A binder for this site on a putative pre-16S rRNA nuclease from Eubacteriales has to match a chemically mixed surface. Helices, a strand and loops present nonpolar side chains among acidic and basic ones, and covering the former risks cutting the latter off from water. The starting design is a helical minibinder of 69 residues.

Target sequence: MIILGIDLGKARTGVAVCDRAEMLASPLCVIHERSKERLLERIAQLSEERRAEQIALGLPKNMDGSEGESAQNAREFGALLQEKTGLPVAFVDERGTTVTAHGYLNQTDVRGKKRKAVVDSVAAVIILQNYLDYRRNCL

Starting binder sequence: REEVARHYLRLYRRLRRRGASRREAAAYADAFLRIVEAVERREPADDRVYAAIGYVAIALYVRRRRRLQ

Predicted structure:
Amino acid sequence: MIILGIDLGKARTGVAVCDRAEMLASPLCVIHERSKERLLERIAQLSEERRAEQIALGLPKNMDGSEGESAQNAREFGALLQEKTGLPVAFVDERGTTVTAHGYLNQTDVRGKKRKAVVDSVAAVIILQNYLDYRRNCL
Amino acid sequence: REEVARHYLRLYRRLRRRGASRREAAAYADAFLRIVEAVERREPADDRVYAAIGYVAIALYVRRRRRLQ
């Protein structure tokens, strides 16, 4: 199954993709868009171009597992995205994604803006990879 | 770009020594290139950034291999 992974952001939204083997998530692009409507259109276009069959959307829960405003915004966006694309949208718990990305980089000298650029560029990859691992274990 | 190519080949070889097939090593090295491109659209990258992205790719490979056992 070809799956898009989405790291939803206010100004920048990361997109990752896998192939039908579901072996490895890789970055596809970063969408620079503050407009929800235009962001939906761009993701729909990408999903059509890549022949995606499902979307995995990051769900930024609070660390205690509760859902605040960010998680609610992601759920609303996911519903709109499913409506626009006709694709199933799976929500992926993001609670460990940023910690995981920083954990990998703690073994390096990268810091400041360069560190943030790396973290932002791999976040969608980690979200999608977590979902692929889940599919493999629970299917 | 010669720096990126050097890190690509180093990453590929490190994955091969860890037991990755040619296909697997190429897939992770290709993912490294895509991450580099994404970073460079935002910030100029340098040798330290390339090395860091290579480490991320190795960490993802190691994580996946543990799950196959």

All structures and effects come from computational assessment of the interface, not from experiment. Each trial mutates the best design so far, called the parent, and is compared with it.

## Trial 1: R63Q

R63Q removes a positive charge from helix 3 of the binder. The starting design has no reliable placement on the target, so the partners of Arg63 are unknown. The mutation is predicted to be neutral. The variant's placement is also uncertain, and the parent is kept.

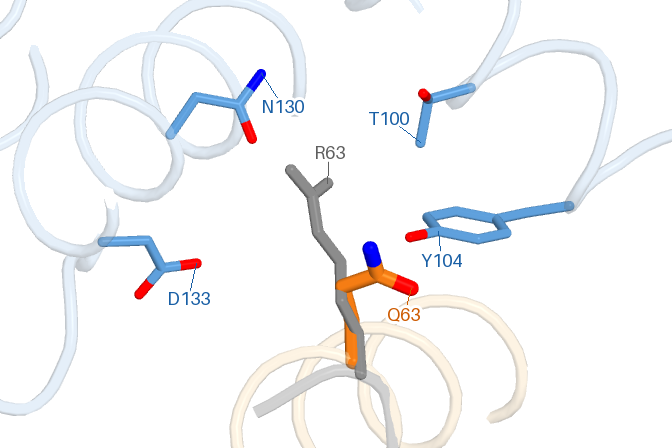
R63Q, with the old side chain in gray, the new one in orange and target residues Thr100, Tyr104, Asn130 and Asp133 in blue. Here and below, any dashes link polar atoms that lie close in one sampled model; the text goes by what most predictions agree on, which may be fewer bonds.

## Trial 2: A52L

A52L enlarges binder Ala52 in helix 3, which likewise has no assignable contacts. The variant scores below the parent and is dropped. Leucine may be too bulky here, but without a dependable pose no contact explains the result.

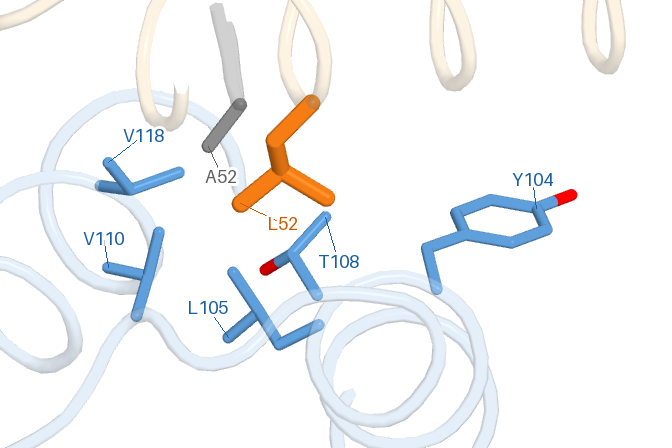
A52L with target residues Tyr104, Leu105, Thr108, Val110 and Val118.

## Trial 3: A59V

A59V places a branched side chain at binder Ala59 in helix 3, whose partners are undefined. The predicted effect is neutral. Val59 rests against target Tyr104, but this contact apparently adds too little to matter, and alanine stays.

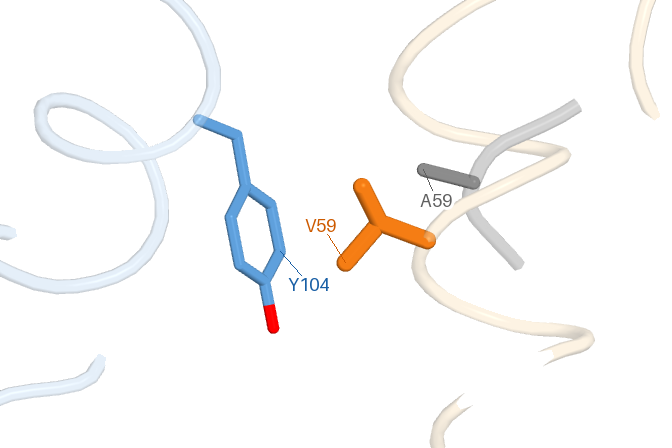
A59V with target Tyr104.

## Trial 4: Y55F

Y55F removes the hydroxyl from binder Tyr55, another helix 3 residue without established contacts. The variant scores level with the parent and is not adopted. Its position on the target remains unresolved, so the trial says little about the hydroxyl's role.

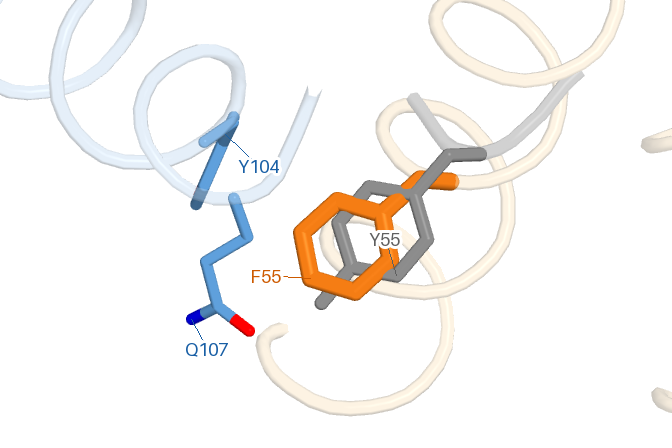
Y55F with target Tyr104 and Gln107.

## Trial 5: A38V and A51R

A38V in helix 2 and A51R in helix 3 replace two binder alanines, neither with known partners. The pair is predicted to be beneficial, and the variant becomes the parent.

The binder now has a defined pose. Val38 packs against target Cys29, Val30 and Ser121, while Arg51 only grazes target Asp109. Valine plausibly fills a small space between the target's strand and a helix, although this trial cannot divide the credit between the mutations.

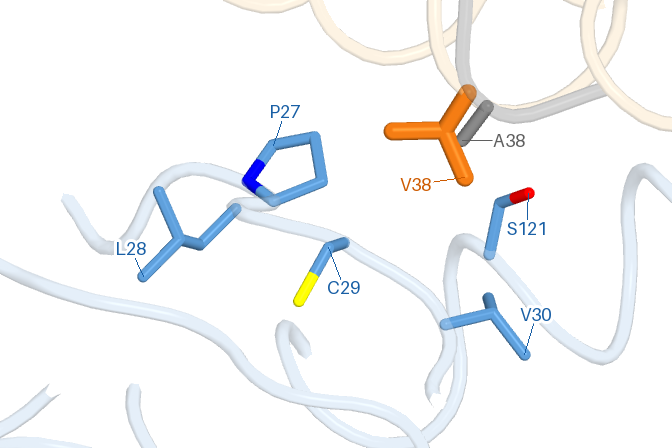
A38V with target Pro27, Leu28, Cys29, Val30 and Ser121.

## Trial 6: R42Y and Y55A

R42Y replaces binder Arg42 in helix 2, which contacts target His32 and Ala117, forms a salt bridge with Asp120 and lies near the like charge of Arg12. Y55A removes the binder ring that rests on target Thr108. The combination scores below the parent and is discarded.

Tyr42 keeps only the His32 contact, Ala55 has no stable partner, and binder Glu43 loses its packing on target Lys113. Reduced contact on both helices is a likely cause, and either mutation could be responsible.

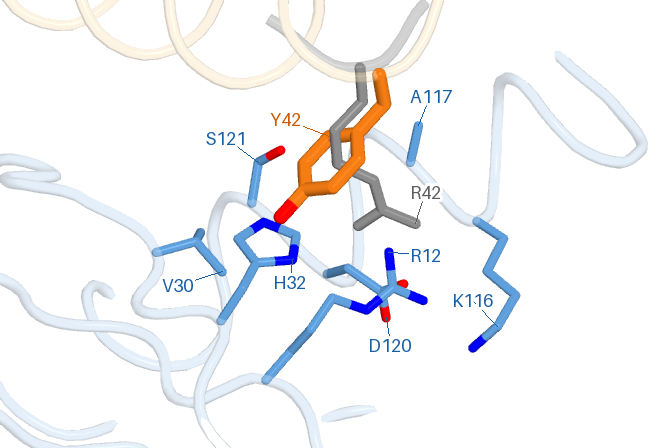
R42Y with target Arg12, His32, Ala117 and Asp120 among the surrounding residues.

## Trial 7: A59I and R64M

A59I and R64M both alter helix 3. Binder Ala59 lies against target Tyr104. Binder Arg64 packs on target Met23, hydrogen-bonds to its backbone, and pairs with target Asp133 close to the positive Arg136. Together the mutations are predicted to be neutral, and neither is kept.

Ile59 still contacts Tyr104, Met64 scarcely reaches Met23, and the salt bridge from binder Arg48 to target Asp109 disappears. These polar contacts may be worth little overall, or relief of repulsion from Arg136 may offset their loss.

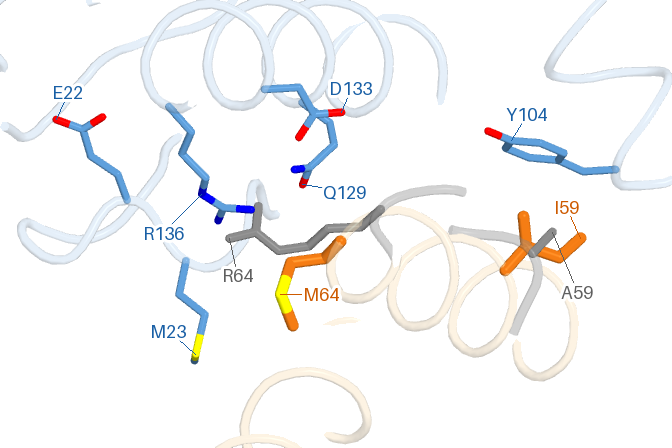
R64M and A59I with target Glu22, Met23, Tyr104, Gln129, Asp133 and Arg136.

## Trial 8: L68R

L68R adds a charge near the end of helix 3, where binder Leu68 brushes target Arg136 and Asn137. The variant scores about the same as the parent, which is retained. Arg68 sits near the like charge of Arg136, while binder Arg48 gains a hydrogen bond to the backbone of target Asp109. The two effects may cancel, or both may be small.

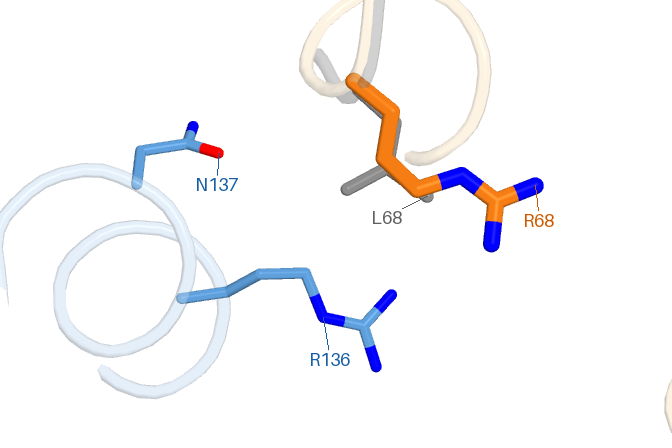
L68R with target Arg136 and Asn137.

## Trial 9: R51Q

R51Q substitutes an uncharged amide for binder Arg51, which has only marginal contact with target Asp109. The change is predicted to be neutral, and arginine stays. Gln51 makes no persistent contact with the target. Arginine therefore seems dispensable here, which points indirectly to Val38 as the main source of the gain in trial 5.

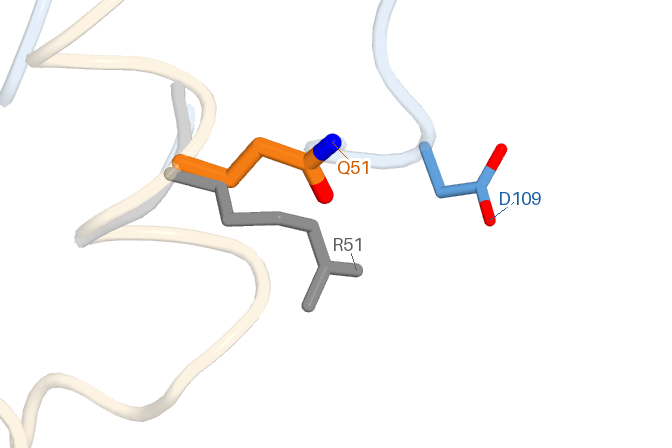
R51Q with target Asp109.

## Trial 10: R42A and R51T

R42A truncates the binder arginine that contacts target His32, Ala117 and Asp120, and R51T shortens the one beside target Asp109. The pair is predicted to be deleterious and is not carried forward.

Ala42 hardly reaches Ala117, and Thr51 has no steady partner. Binder Asp46 gains a salt bridge with target Lys114, but binder Pro44 loses its backbone hydrogen bond to that lysine, and binder Ile35 separates from target Val122. Since position 51 tolerates glutamine, lost packing at 42 is the likelier cause, though threonine's poor helix propensity could contribute.

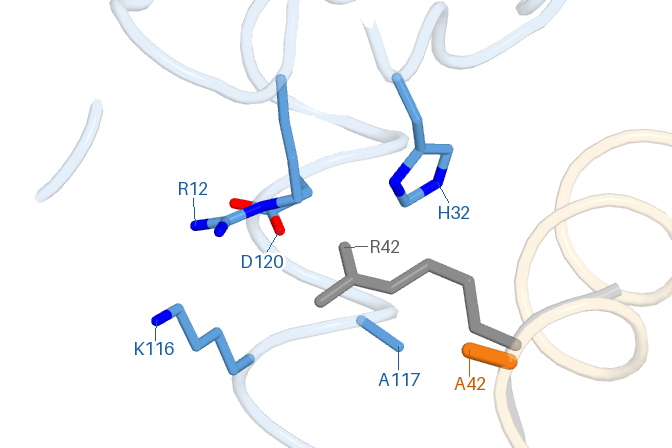
R42A with target Arg12, His32, Lys116, Ala117 and Asp120.

## Trial 11: V38Y and A52L

V38Y and A52L enlarge two binder residues. Val38 sits against target Cys29, Val30 and Ser121, and Ala52 against target Thr108 and Val110. The variant scores far below the parent and is rejected.

It can no longer be placed reliably on the target, which suggests that the larger side chains overfill closely fitted positions. A52L alone is also unfavorable in trial 2, so the share due to Tyr38 is unknown.

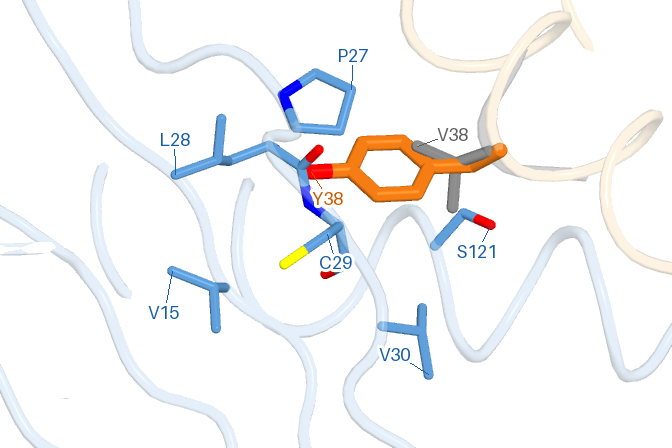
V38Y, laid onto the parent's pose, with target Val15, Pro27, Leu28, Cys29, Val30 and Ser121.

## Trial 12: R42Q

R42Q changes only binder Arg42, which packs on target His32 and Ala117 and lies near both its salt-bridge partner Asp120 and the positive Arg12. The variant scores above the parent and replaces it.

Gln42 packs on target Val30 and Ala117 and hydrogen-bonds to Ser121, and binder Glu43 gains contact with Ala117. The salt bridge is evidently not essential. A neutral amide probably suits this spot because it avoids repulsion from Arg12 while remaining long enough to pack and form a hydrogen bond.

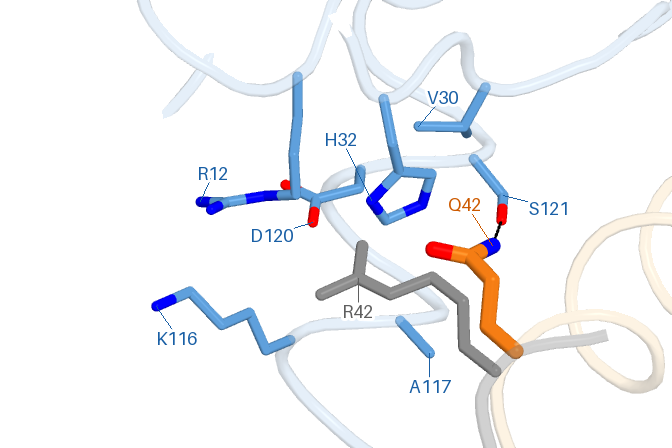
R42Q with target Arg12, Val30, His32, Ala117, Asp120 and Ser121.

## Trial 13: I35Q and D46A

I35Q puts a polar group in helix 2, where binder Ile35 contacts target Pro27 and Val122. D46A trims a binder loop residue that lightly touches target Lys114. The predicted effect is deleterious, so the parent stands.

Gln35 keeps Pro27 and hydrogen-bonds to target Ser121 but loses Val122, and Ala46 makes no lasting contact. Binder Val38 loses Pro27, and binder Gln42 loses both target Val30 and its bond to Ser121. Gln35 may sacrifice nonpolar packing while competing for the serine, although an effect of D46A cannot be excluded.

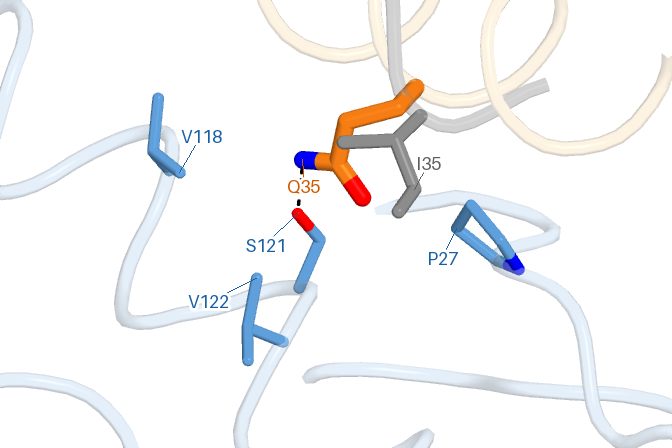
I35Q with target Pro27, Val118, Ser121 and Val122.

## Trial 14: E43Y and Y55H

E43Y replaces binder loop residue Glu43, which lies along target Lys113, Lys114 and Ala117. Y55H shrinks the binder ring that contacts target Gln107 and Thr108. This variant scores below the parent and is set aside.

Tyr43 loses Lys114, whereas His55 retains both partners and adds a hydrogen bond to Gln107. Binder Asp46 gains a salt bridge with Lys114, but Val38 and Gln42 lose the same contacts as in trial 13. The new polar interactions apparently fail to compensate for a loosened helix 2, and neither mutation can be singled out.

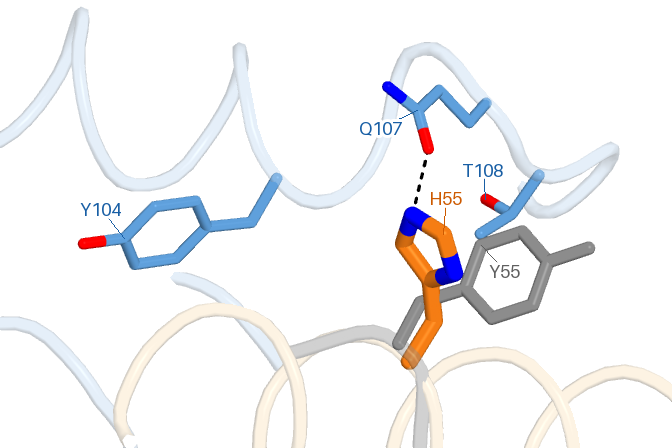
Y55H with target Tyr104, Gln107 and Thr108.

## Trial 15: V56I

V56I adds one carbon to binder Val56 in helix 3, which packs against target Tyr104 and Leu105. It is predicted to be neutral and is not retained. Ile56 also reaches target Val122, and binder Leu68 gains packing on target Arg136. However, binder Ala52 loses target Val110, and binder Arg64 loses its salt bridge with target Asp133, so the gains and losses seem to balance.

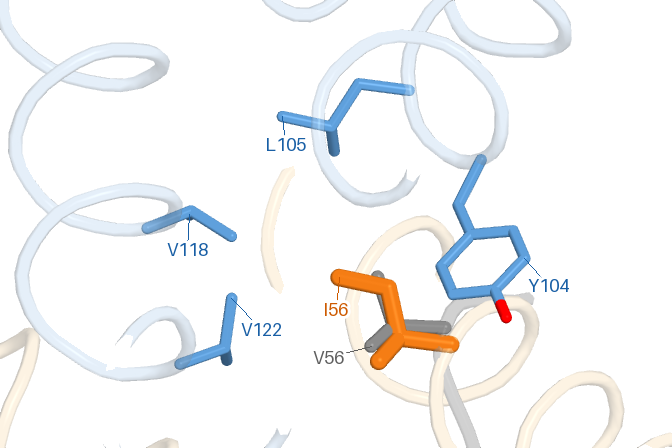
V56I with target Tyr104, Leu105, Val118 and Val122.

## Trial 16: A31Q

A31Q lengthens binder Ala31 in helix 2, which only skims target Leu24 and Pro27. The variant scores far above the parent and is adopted. Gln31 packs against Leu24 and hydrogen-bonds to the backbone of target Ala25. Glutamine probably spans a gap that alanine leaves open, anchoring the helix to this target loop.

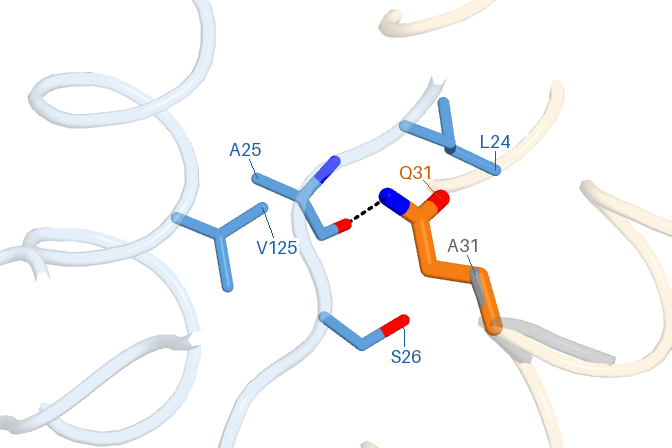
A31Q with target Leu24, Ala25, Ser26 and Val125.

## The resulting design and the target's preferences

The best design comes from trial 16 and carries A31Q, A38V, R42Q and A51R. It scores far above the starting design, and its interface is predicted with confidence.

Final binder sequence: REEVARHYLRLYRRLRRRGASRREAAAYADQFLRIVEVVERQEPADDRVYRAIGYVAIALYVRRRRRLQ

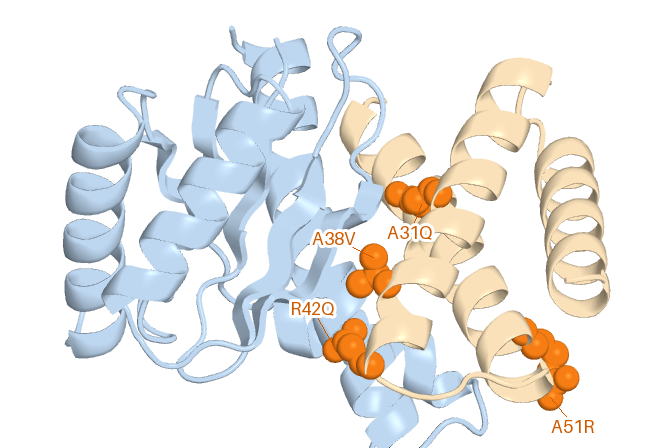
The final complex, with the target in pale blue, the binder in pale orange and the side chains that differ from the start as orange spheres.

The predictions favor a helix 2 with nonpolar residues flanked by neutral hydrogen-bonding ones. Binder Ile35, Val38 and Val39 cover the target surface around Pro27, Cys29, Val118 and Val122. On either side, Gln31 reaches the backbone of target Ala25 and Gln42 reaches target Ser121. These glutamines have the clearest support, because each is predicted to be beneficial as a single mutation.

On helix 3, the modelled interface favors a small Ala52 against target Thr108 and Val110, with aromatic Tyr55 and aliphatic Val56, Ala59 and Leu60 around target Tyr104. Binder arginines form salt bridges with target Asp109 and Asp133 in the final model, but variants lacking Arg51 or Arg64 score level with their parents, so those two charges appear secondary.

The predictions disfavor leucine at binder position 52. With less certainty, because the mutations come in pairs, they also disfavor a large ring at 38, a polar residue at 35, alanine or tyrosine at 42, tyrosine at 43, and alanine or histidine at 55. Overall, they favor adding polar contacts only where the close packing of helix 2 is preserved.